The target is a PepSY domain-containing protein.

Target sequence: MTMRLSTLALSSAIALAAHAASNVVPTPTRSACRATLSQADARLLAAATPNARAFQQNLHASLSTAIERSNATNVAVRVQATTPDHGKQEVGVYTVNLRSGRVTDDDQEPADDRETGAVRQRLIAKHCH

Starting minibinder: MPLTQAEEDAQAEKSFAFLDEAFRAGKISEKTYRFGRMLTKIFPGKFEQIKEAVEEYAEEDRRQRARRRR

The predicted pose of the binder on its target:
């Protein structure tokens, strides 16, 4: 029985640059990684939803995001897509749970897929350094 | 090079026909159908790009249904 975790060849870990207080972010206890995702992480997850990716990848749009509502647990992110030929269009509003990284749409249905989940895992890993 | 109006209309007709048939045949969900129609209204001249996006959705839906049947 061989368990293999293939490290995806994601060559750019987006490590936030060290800030003035310290070059090393305090490391959480390694046994329990319960970092809460930030509002910035929520914007990245919303932009990685299948609908957002369809606009960006298939229709070659530029995505933008804005926080529409937030509380300590959930962030609603408005995603818009802009093209030179068709202007700014609404992709959707996505609610991101800051603790789980799960994403739901306006119908309260899952709006994350395998690729959104890969982004989620990278963001979680970033917080657990 | 921009499409003529006639070319754009023909592309949109292809998109709507594709979506209607896929939905009628049960190959895509109502949610995917509505998204495809939204894309067609915004991008009437982009049939092949819309078809590709919708087919990716259909494949993911089939994969998710297969996991739930366990």
């Amino acid at each position: 029985m061989t368990m293999r975790l293939s490290t995806l060849a994601l060559s750019s870990a987006i490590a936030l640059a060290a800030h003035a207080a310290s070059n090393v972010v305090p490391t959480p206890t390694r046994s329990a990684c319960r970092a809460t995702l930030s509002q910035a992480d929520a914007r990245l997850l919303a932009a990685a939803t299948p609908n957002a990716r369809a606009f960006q990848q298939n229709l070659h749009a530029s995505l933008s995001t804005a926080i529409e509502r937030s509380n300590a647990t959930n962030v609603a992110v408005r995603v818009q897509a802009t093209t030179p030929d068709h202007g700014k269009q609404e992709v959707g509003v996505y609610t991101v749970n800051l603790r789980s990284g799960r994403v739901t749409d306006d119908d309260q249905e899952p709006a994350d897929d395998r690729e959104t989940g890969a982004v989620r895992q990278r963001l979680i890993a970033k917080h657990c350094h | 090079m921009p499409l003529t109006q006639a070319e754009e209309d023909a592309q949109a007709e292809k998109s709507f026909a594709f979506l209607d048939e896929a939905f009628r045949a049960g190959k895509i969900s109502e949610k995917t159908y509505r998204f495809g129609r939204m894309l067609t209204k915004i991008f009437p001249g982009k049939f092949e790009q819309i078809k590709e996006a919708v087919e990716e959705y259909a494949e993911e839906d089939r994969r998710q249904r297969a996991r739930r049947r366990r």

All structures and outcomes here are model predictions, untested by experiment.

What is the binding outcome of p.Lys46Trp+p.Ala53Asn? A large predicted reduction from the starting design. The binder's loop residue Lys46 originally rests against target Leu59, and Ala53 in helix 3 against target Asn58. The mutant cannot be placed reliably. Both replacements are bigger, so crowding is plausible, but either could be responsible.

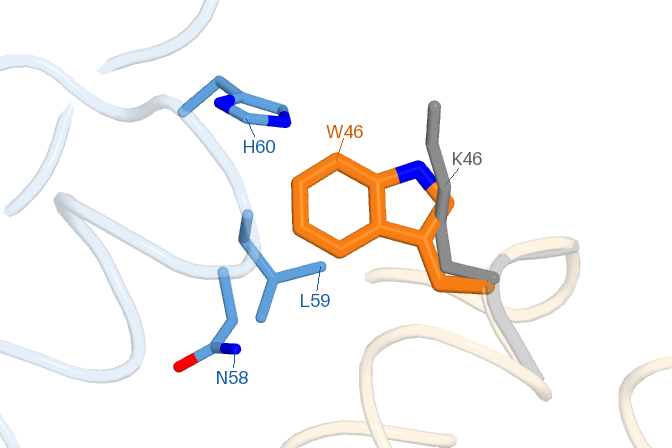
p.Lys46Trp laid onto the earlier pose, with the old side chain gray, the new one orange and target Asn58, Leu59 and His60 blue. Each close-up shows one of several predicted models, with close polar atoms joined by dashes; the discussion ignores those that don't recur across predictions.

Does p.Leu39Gln+p.Ile42Met improve binding, or is it a liability? It is a severe predicted liability. In binder helix 2, Leu39 contacts target Phe55 and Leu59, while Ile42 meets target Phe55, His86 and Gln89. No dependable pose emerges for the mutant. Polar glutamine may suit this hydrophobic patch poorly, though the pair does not isolate it.

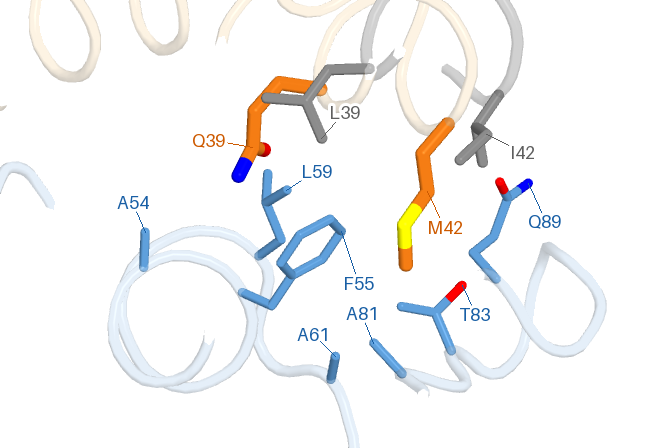
p.Leu39Gln+p.Ile42Met near target Phe55, Leu59 and Gln89.

With p.Phe43Thr, is binding increased, decreased or unchanged? Sharply decreased, the model predicts. Phe43, in the binder's loop, nestles among target Phe55, Leu59, Thr83 and His86. With threonine there is no convincing complex, probably because a small polar side chain cannot fill the ring's place.

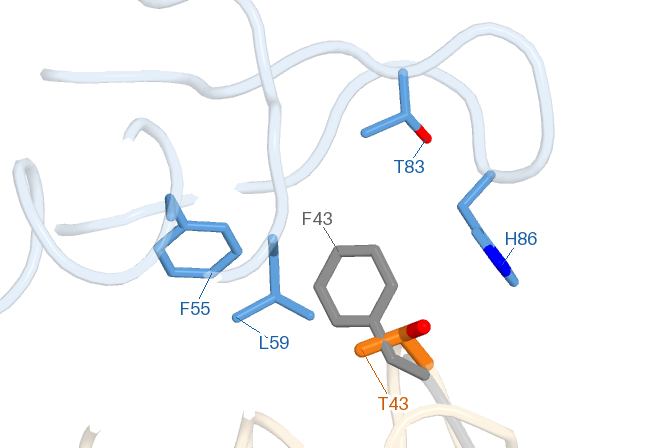
p.Phe43Thr laid onto the earlier pose, beside target Phe55, Leu59, Thr83 and His86.

Would dropping p.Lys14Arg+p.Gln49Asn mean missing a better binder? Yes, it is predicted to bind better and becomes the running best. Binder position 14, in helix 1, has no lasting target contact before or after. In helix 3, Gln49 leans on target Asn58, whereas the shorter Asn49 hydrogen-bonds to that residue's backbone. This bond is a plausible explanation, but neither mutation is tested alone, and both are carried forward.

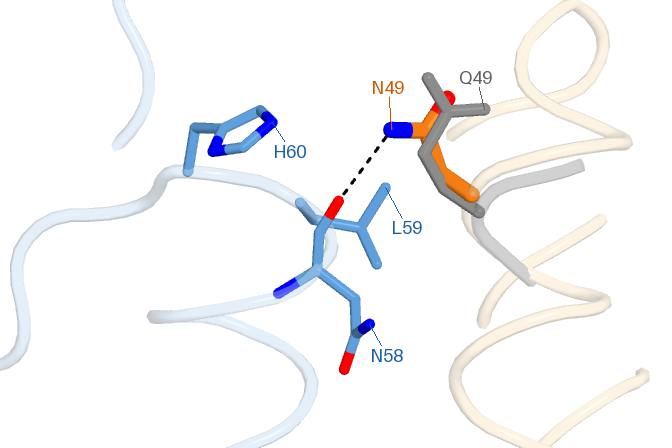
p.Gln49Asn beside target Asn58, Leu59 and His60.

What happens to binding with p.Lys31Ala+p.Phe43Tyr? A large predicted reduction. Lys31 in binder helix 2 forms salt bridges with target Asp105 and Glu109, which alanine cannot make. Tyrosine keeps the same target neighbors as Phe43. The lost charge is therefore the more visible suspect, although the added hydroxyl may also carry a cost.

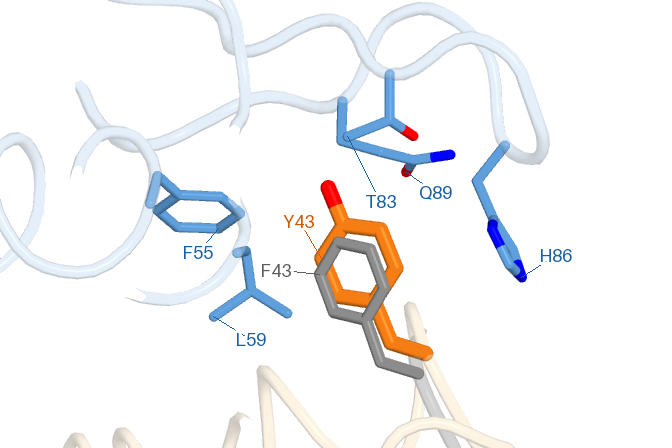
p.Phe43Tyr among target Phe55, Leu59, Thr83 and His86.

Is p.Arg34Leu+p.Glu60Lys a help or a liability? A liability, by prediction. Leucine removes the salt bridge from Arg34 in binder helix 2 to target Asp107. In helix 3, Glu60 only grazes target Arg114, while Lys60 pairs with target Asp113 and Glu115 but also approaches the target's positive Arg53. The lost bridge and that repulsion may outweigh the new pairings.

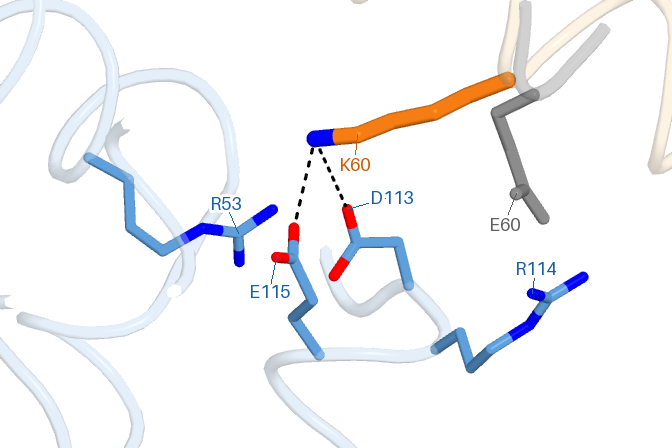
p.Glu60Lys near target Arg53, Asp113, Arg114 and Glu115.

Does p.Ile42Met+p.Asn49Ser leave binding increased, decreased or unchanged? Greatly decreased in the model, with no trustworthy pose. In the running best, the Ile42 backbone hydrogen-bonds to target His86, and Asn49 bonds to the backbone of target Asn58. Serine may be too short for the latter bond, but the two effects are not separated here.

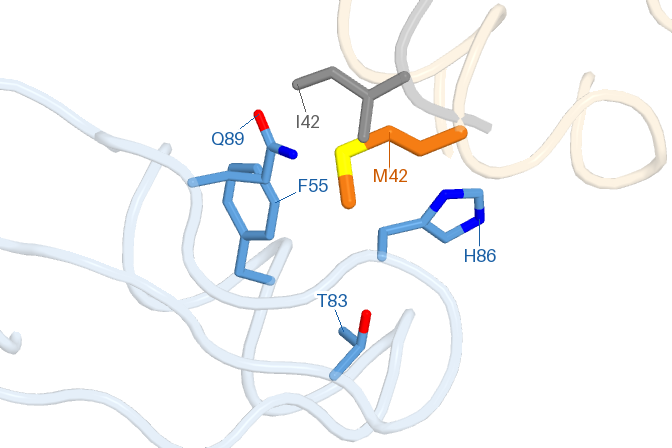
p.Ile42Met near target Phe55, Thr83, His86 and Gln89.

Would discarding p.Arg34Gln+p.Phe35Arg cost us a better binder? No, predicted binding falls steeply. Glutamine gives up the salt bridge to target Asp107. Phe35 in binder helix 2 covers target Asn51, Ala54 and Phe55, but arginine keeps only Asn51, to which it hydrogen-bonds. The binder shifts, and its Tyr57 gains contact with target Ala54 while losing a bond to the target's Asn51 backbone. A polar contact seems a poor exchange for aromatic packing.

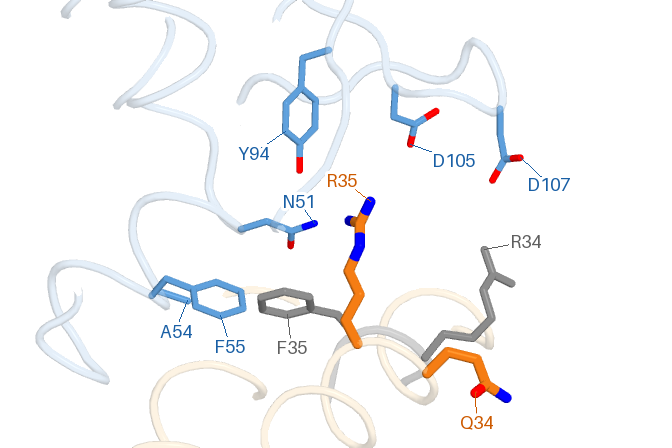
p.Arg34Gln+p.Phe35Arg near target Asn51, Ala54, Phe55 and Asp107.

What is the outcome of p.Phe43Ile+p.Tyr57Met? A large reduction in computed binding. Binder Ile43 still reaches target Leu59 and His86 but loses Phe55 and Thr83. In binder helix 3, Tyr57 hydrogen-bonds to target Pro50 and Asn51, which methionine here merely brushes. Contacts thin at both sites, so this mutant cannot show which change is responsible.

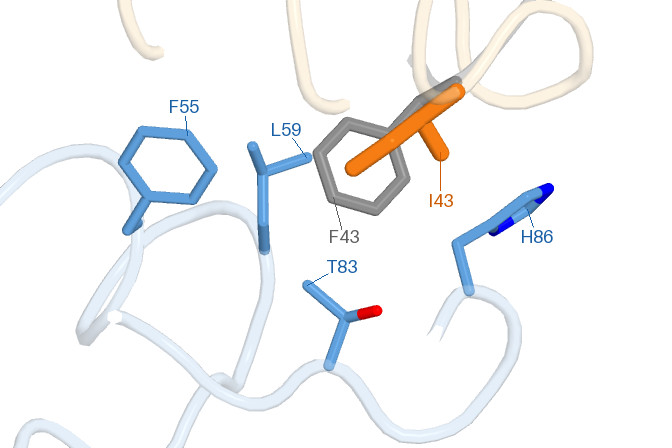
p.Phe43Ile beside target Phe55, Leu59, Thr83 and His86.

Does p.Lys31Ser help binding or hurt it? It is predicted to hurt badly. Serine loses the salt bridges to target Asp105 and Glu109 and finds no stable contact instead. This single mutation suggests that the acidic pair needs a long, positive partner, which could also explain the earlier p.Lys31Ala+p.Phe43Tyr result.

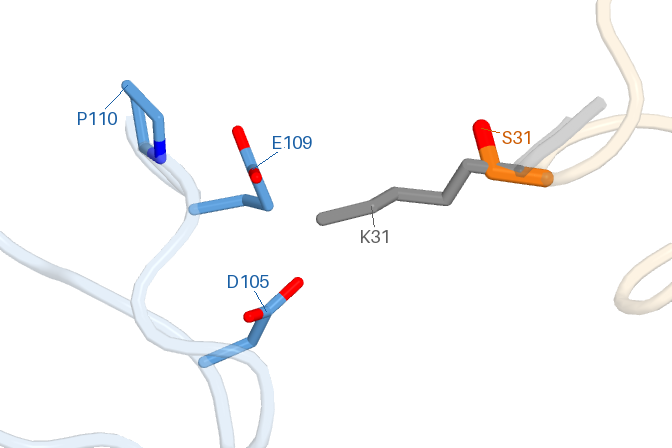
p.Lys31Ser near target Asp105, Glu109 and Pro110.

Is binding stronger, weaker or unchanged with p.Lys46Met? Far weaker, as modelled. Methionine touches target Leu59 as lysine does, yet the pose moves and binder Tyr57 loses its hydrogen bond to the backbone of target Pro50. The local contacts do not explain why.

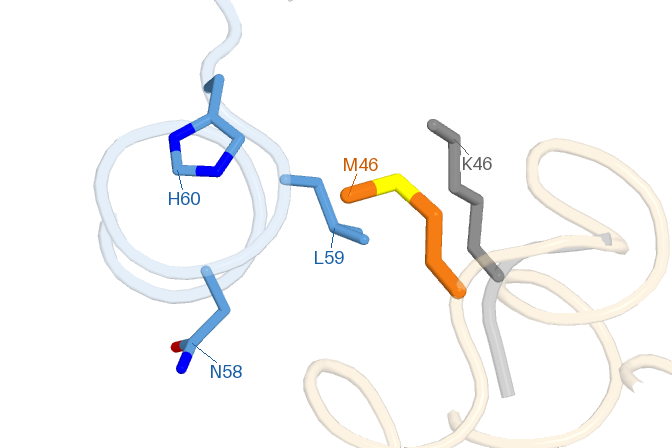
p.Lys46Met beside target Asn58, Leu59 and His60.

Would leaving out p.Lys31Ala+p.Asn49Glu mean overlooking a better binder? No, expected binding declines sharply, and the binder's placement becomes uncertain. Alanine again removes the charge that pairs with target Asp105 and Glu109. Glutamate, unlike asparagine, has no side-chain hydrogen-bond donor to offer the backbone of target Asn58, which may add to the damage.

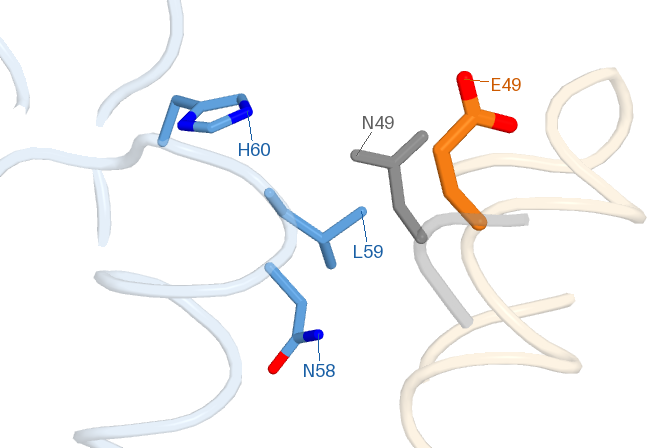
p.Asn49Glu near target Asn58, Leu59 and His60.

What does p.Phe35Thr do to binding? It brings a large predicted reduction, with no reliable complex. Threonine probably cannot span target Asn51, Ala54 and Phe55 as the phenyl ring does. Here the loss traces to binder position 35 alone.

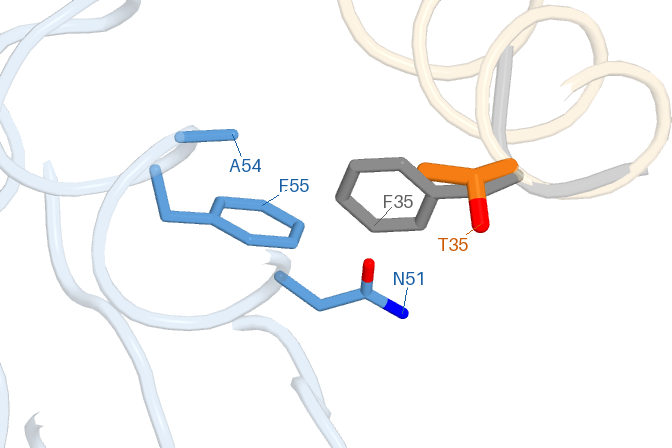
p.Phe35Thr laid onto the earlier pose, beside target Asn51, Ala54 and Phe55.

Is p.Phe35Gln+p.Ile42Tyr an improvement or a liability? A major predicted liability, with no settled binding arrangement. Binder Phe35 and Ile42 both lie against target Phe55 in the running best. Losing the ring at position 35 may be enough, as it is with threonine, and the bulky Tyr42 could also crowd target His86 and Gln89.

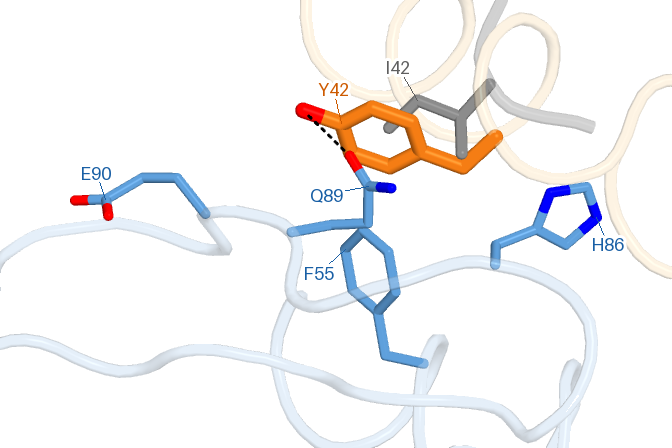
p.Ile42Tyr near target Phe55, His86, Gln89 and Glu90.

With p.Phe43His+p.Glu52Arg, is binding increased, decreased or unchanged? Strongly decreased by prediction, leaving the pose unresolved. Histidine keeps a ring at binder position 43 but may be too small and polar for target Phe55 and Leu59. Arginine reverses the charge of Glu52 in binder helix 3, which hydrogen-bonds to target Asn58. Either change could matter.

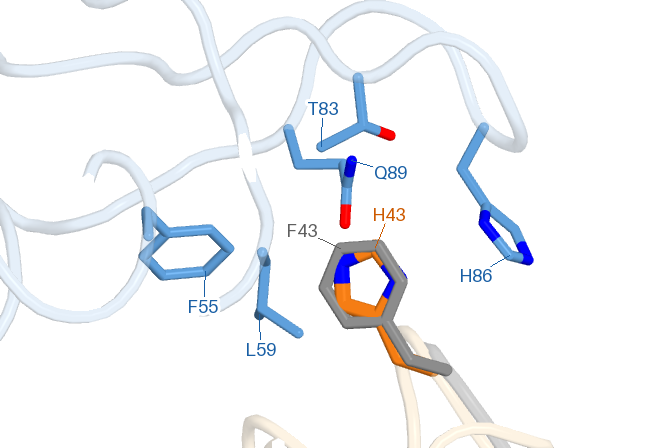
p.Phe43His among target Phe55, Leu59, Thr83 and His86.

Would setting aside p.Leu39Met+p.Glu56Lys mean missing a better binder? No, modelled binding drops a long way. Binder Met39 touches target Phe55 and Leu59, just as leucine does. In binder helix 3, Glu56 only skims target Asn58, while Lys56 hydrogen-bonds to target Gln57. These contacts do not account for so large a loss.

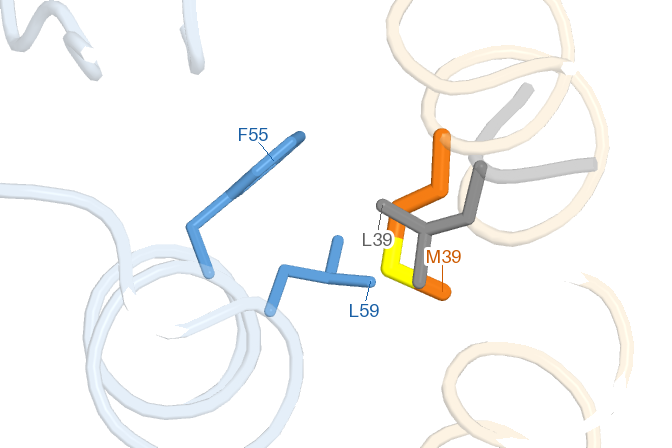
p.Leu39Met beside target Phe55 and Leu59.

What is the binding outcome of p.Tyr57Met? A predicted improvement, so it joins p.Lys14Arg+p.Gln49Asn in the running best. Methionine gives up tyrosine's hydrogen bonds to target Pro50 and Asn51 and instead settles against both residues. Those bonds appear dispensable, and a flexible nonpolar chain may fit this surface better. The earlier loss with p.Phe43Ile+p.Tyr57Met therefore probably comes from position 43.

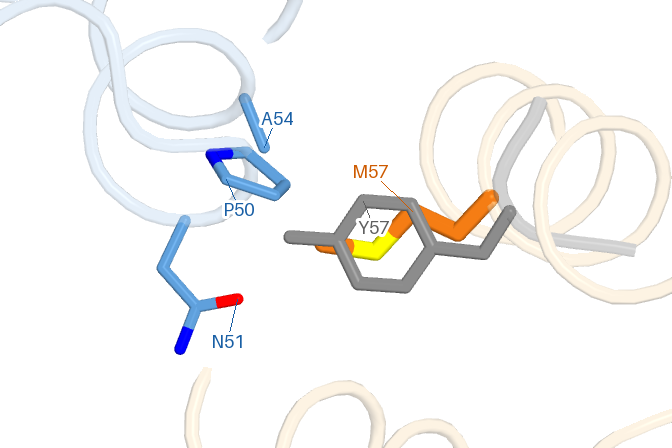
p.Tyr57Met beside target Pro50, Asn51 and Ala54.

Does p.Ile42Met improve binding, or is it a liability? Neither; it is about neutral in the model and is not carried forward. Methionine keeps isoleucine's contacts with target Phe55 and Gln89, although the backbone hydrogen bond to target His86 disappears. This tolerance points to p.Leu39Gln and p.Asn49Ser as the likelier causes of loss in the earlier pairs, though those mutants still carry Tyr57.

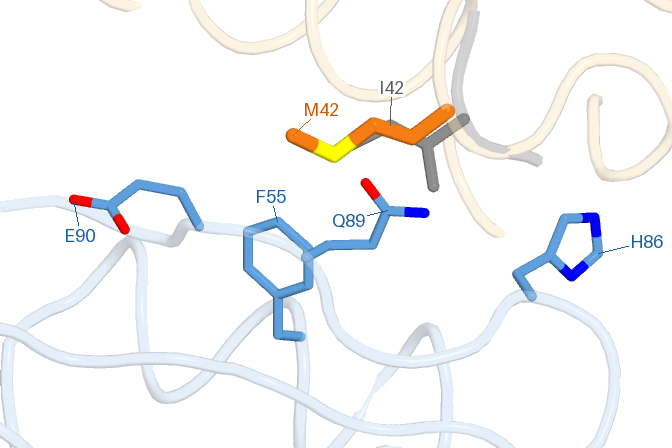
p.Ile42Met near target Phe55, His86, Gln89 and Glu90.

Does p.Ala53His raise binding, lower it or leave it unchanged? It lowers predicted binding greatly. Binder Ala53 sits against target Asn58, whereas histidine reaches target Pro50 and Ala54 and hydrogen-bonds to Asn51. Elsewhere, binder Lys31 gains a salt bridge to target Asp107, and Ile42 gains packing with target His86. However, binder Phe35 loses target Ala54, Phe43 loses target His86, and Asn49 loses its bond to the target's Asn58 backbone. The larger side chain seems to win new contacts at the expense of more valuable ones.

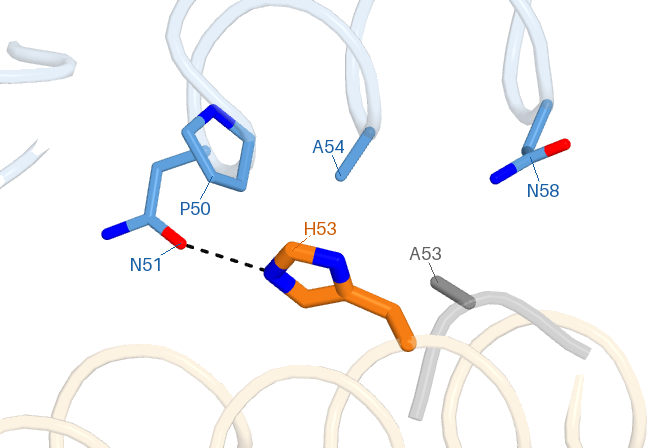
p.Ala53His near target Pro50, Asn51, Ala54 and Asn58.

The best design overall carries p.Lys14Arg+p.Gln49Asn+p.Tyr57Met. It is predicted to bind far better than the starting minibinder, and its interface is modelled with confidence.

Final sequence: MPLTQAEEDAQAERSFAFLDEAFRAGKISEKTYRFGRMLTKIFPGKFENIKEAVEEMAEEDRRQRARRRR

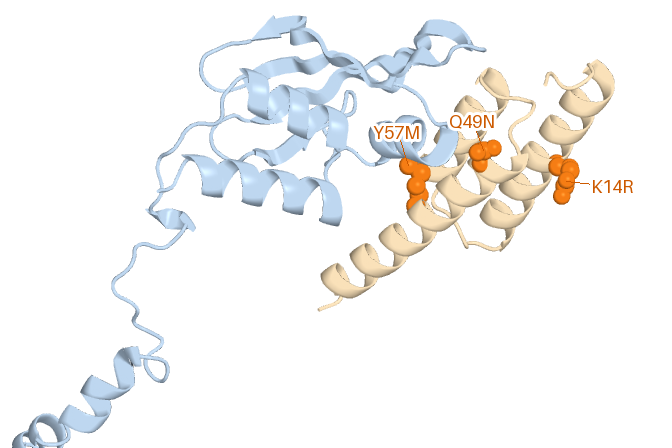
The whole final complex, with the target pale blue, the binder pale orange and the side chains of p.Lys14Arg+p.Gln49Asn+p.Tyr57Met as orange spheres.

What, then, does this target want from a binder? The predictions favor a hydrophobic cluster around target Phe55 and Leu59, supplied by binder Phe35, Met38, Leu39, Ile42 and Phe43. Every mutant replacing either phenylalanine fares much worse, and leucine remains the safest choice at 39, while position 42 accepts isoleucine or methionine. Around this core, they favor binder Lys31 facing target Asp105 and Glu109, Lys46 beside target Leu59, and Met57 against target Pro50 and Asn51. Near target Asn58, they favor a small residue at binder position 53 and, probably, a hydrogen-bonding asparagine at 49.

The same predictions argue against small or polar side chains in the core, removing the positive charge at binder position 31 or 46, and adding bulk at 53. Extra hydrogen bonds and salt bridges do not by themselves make a better predicted binder, especially when they come at the cost of the existing packing.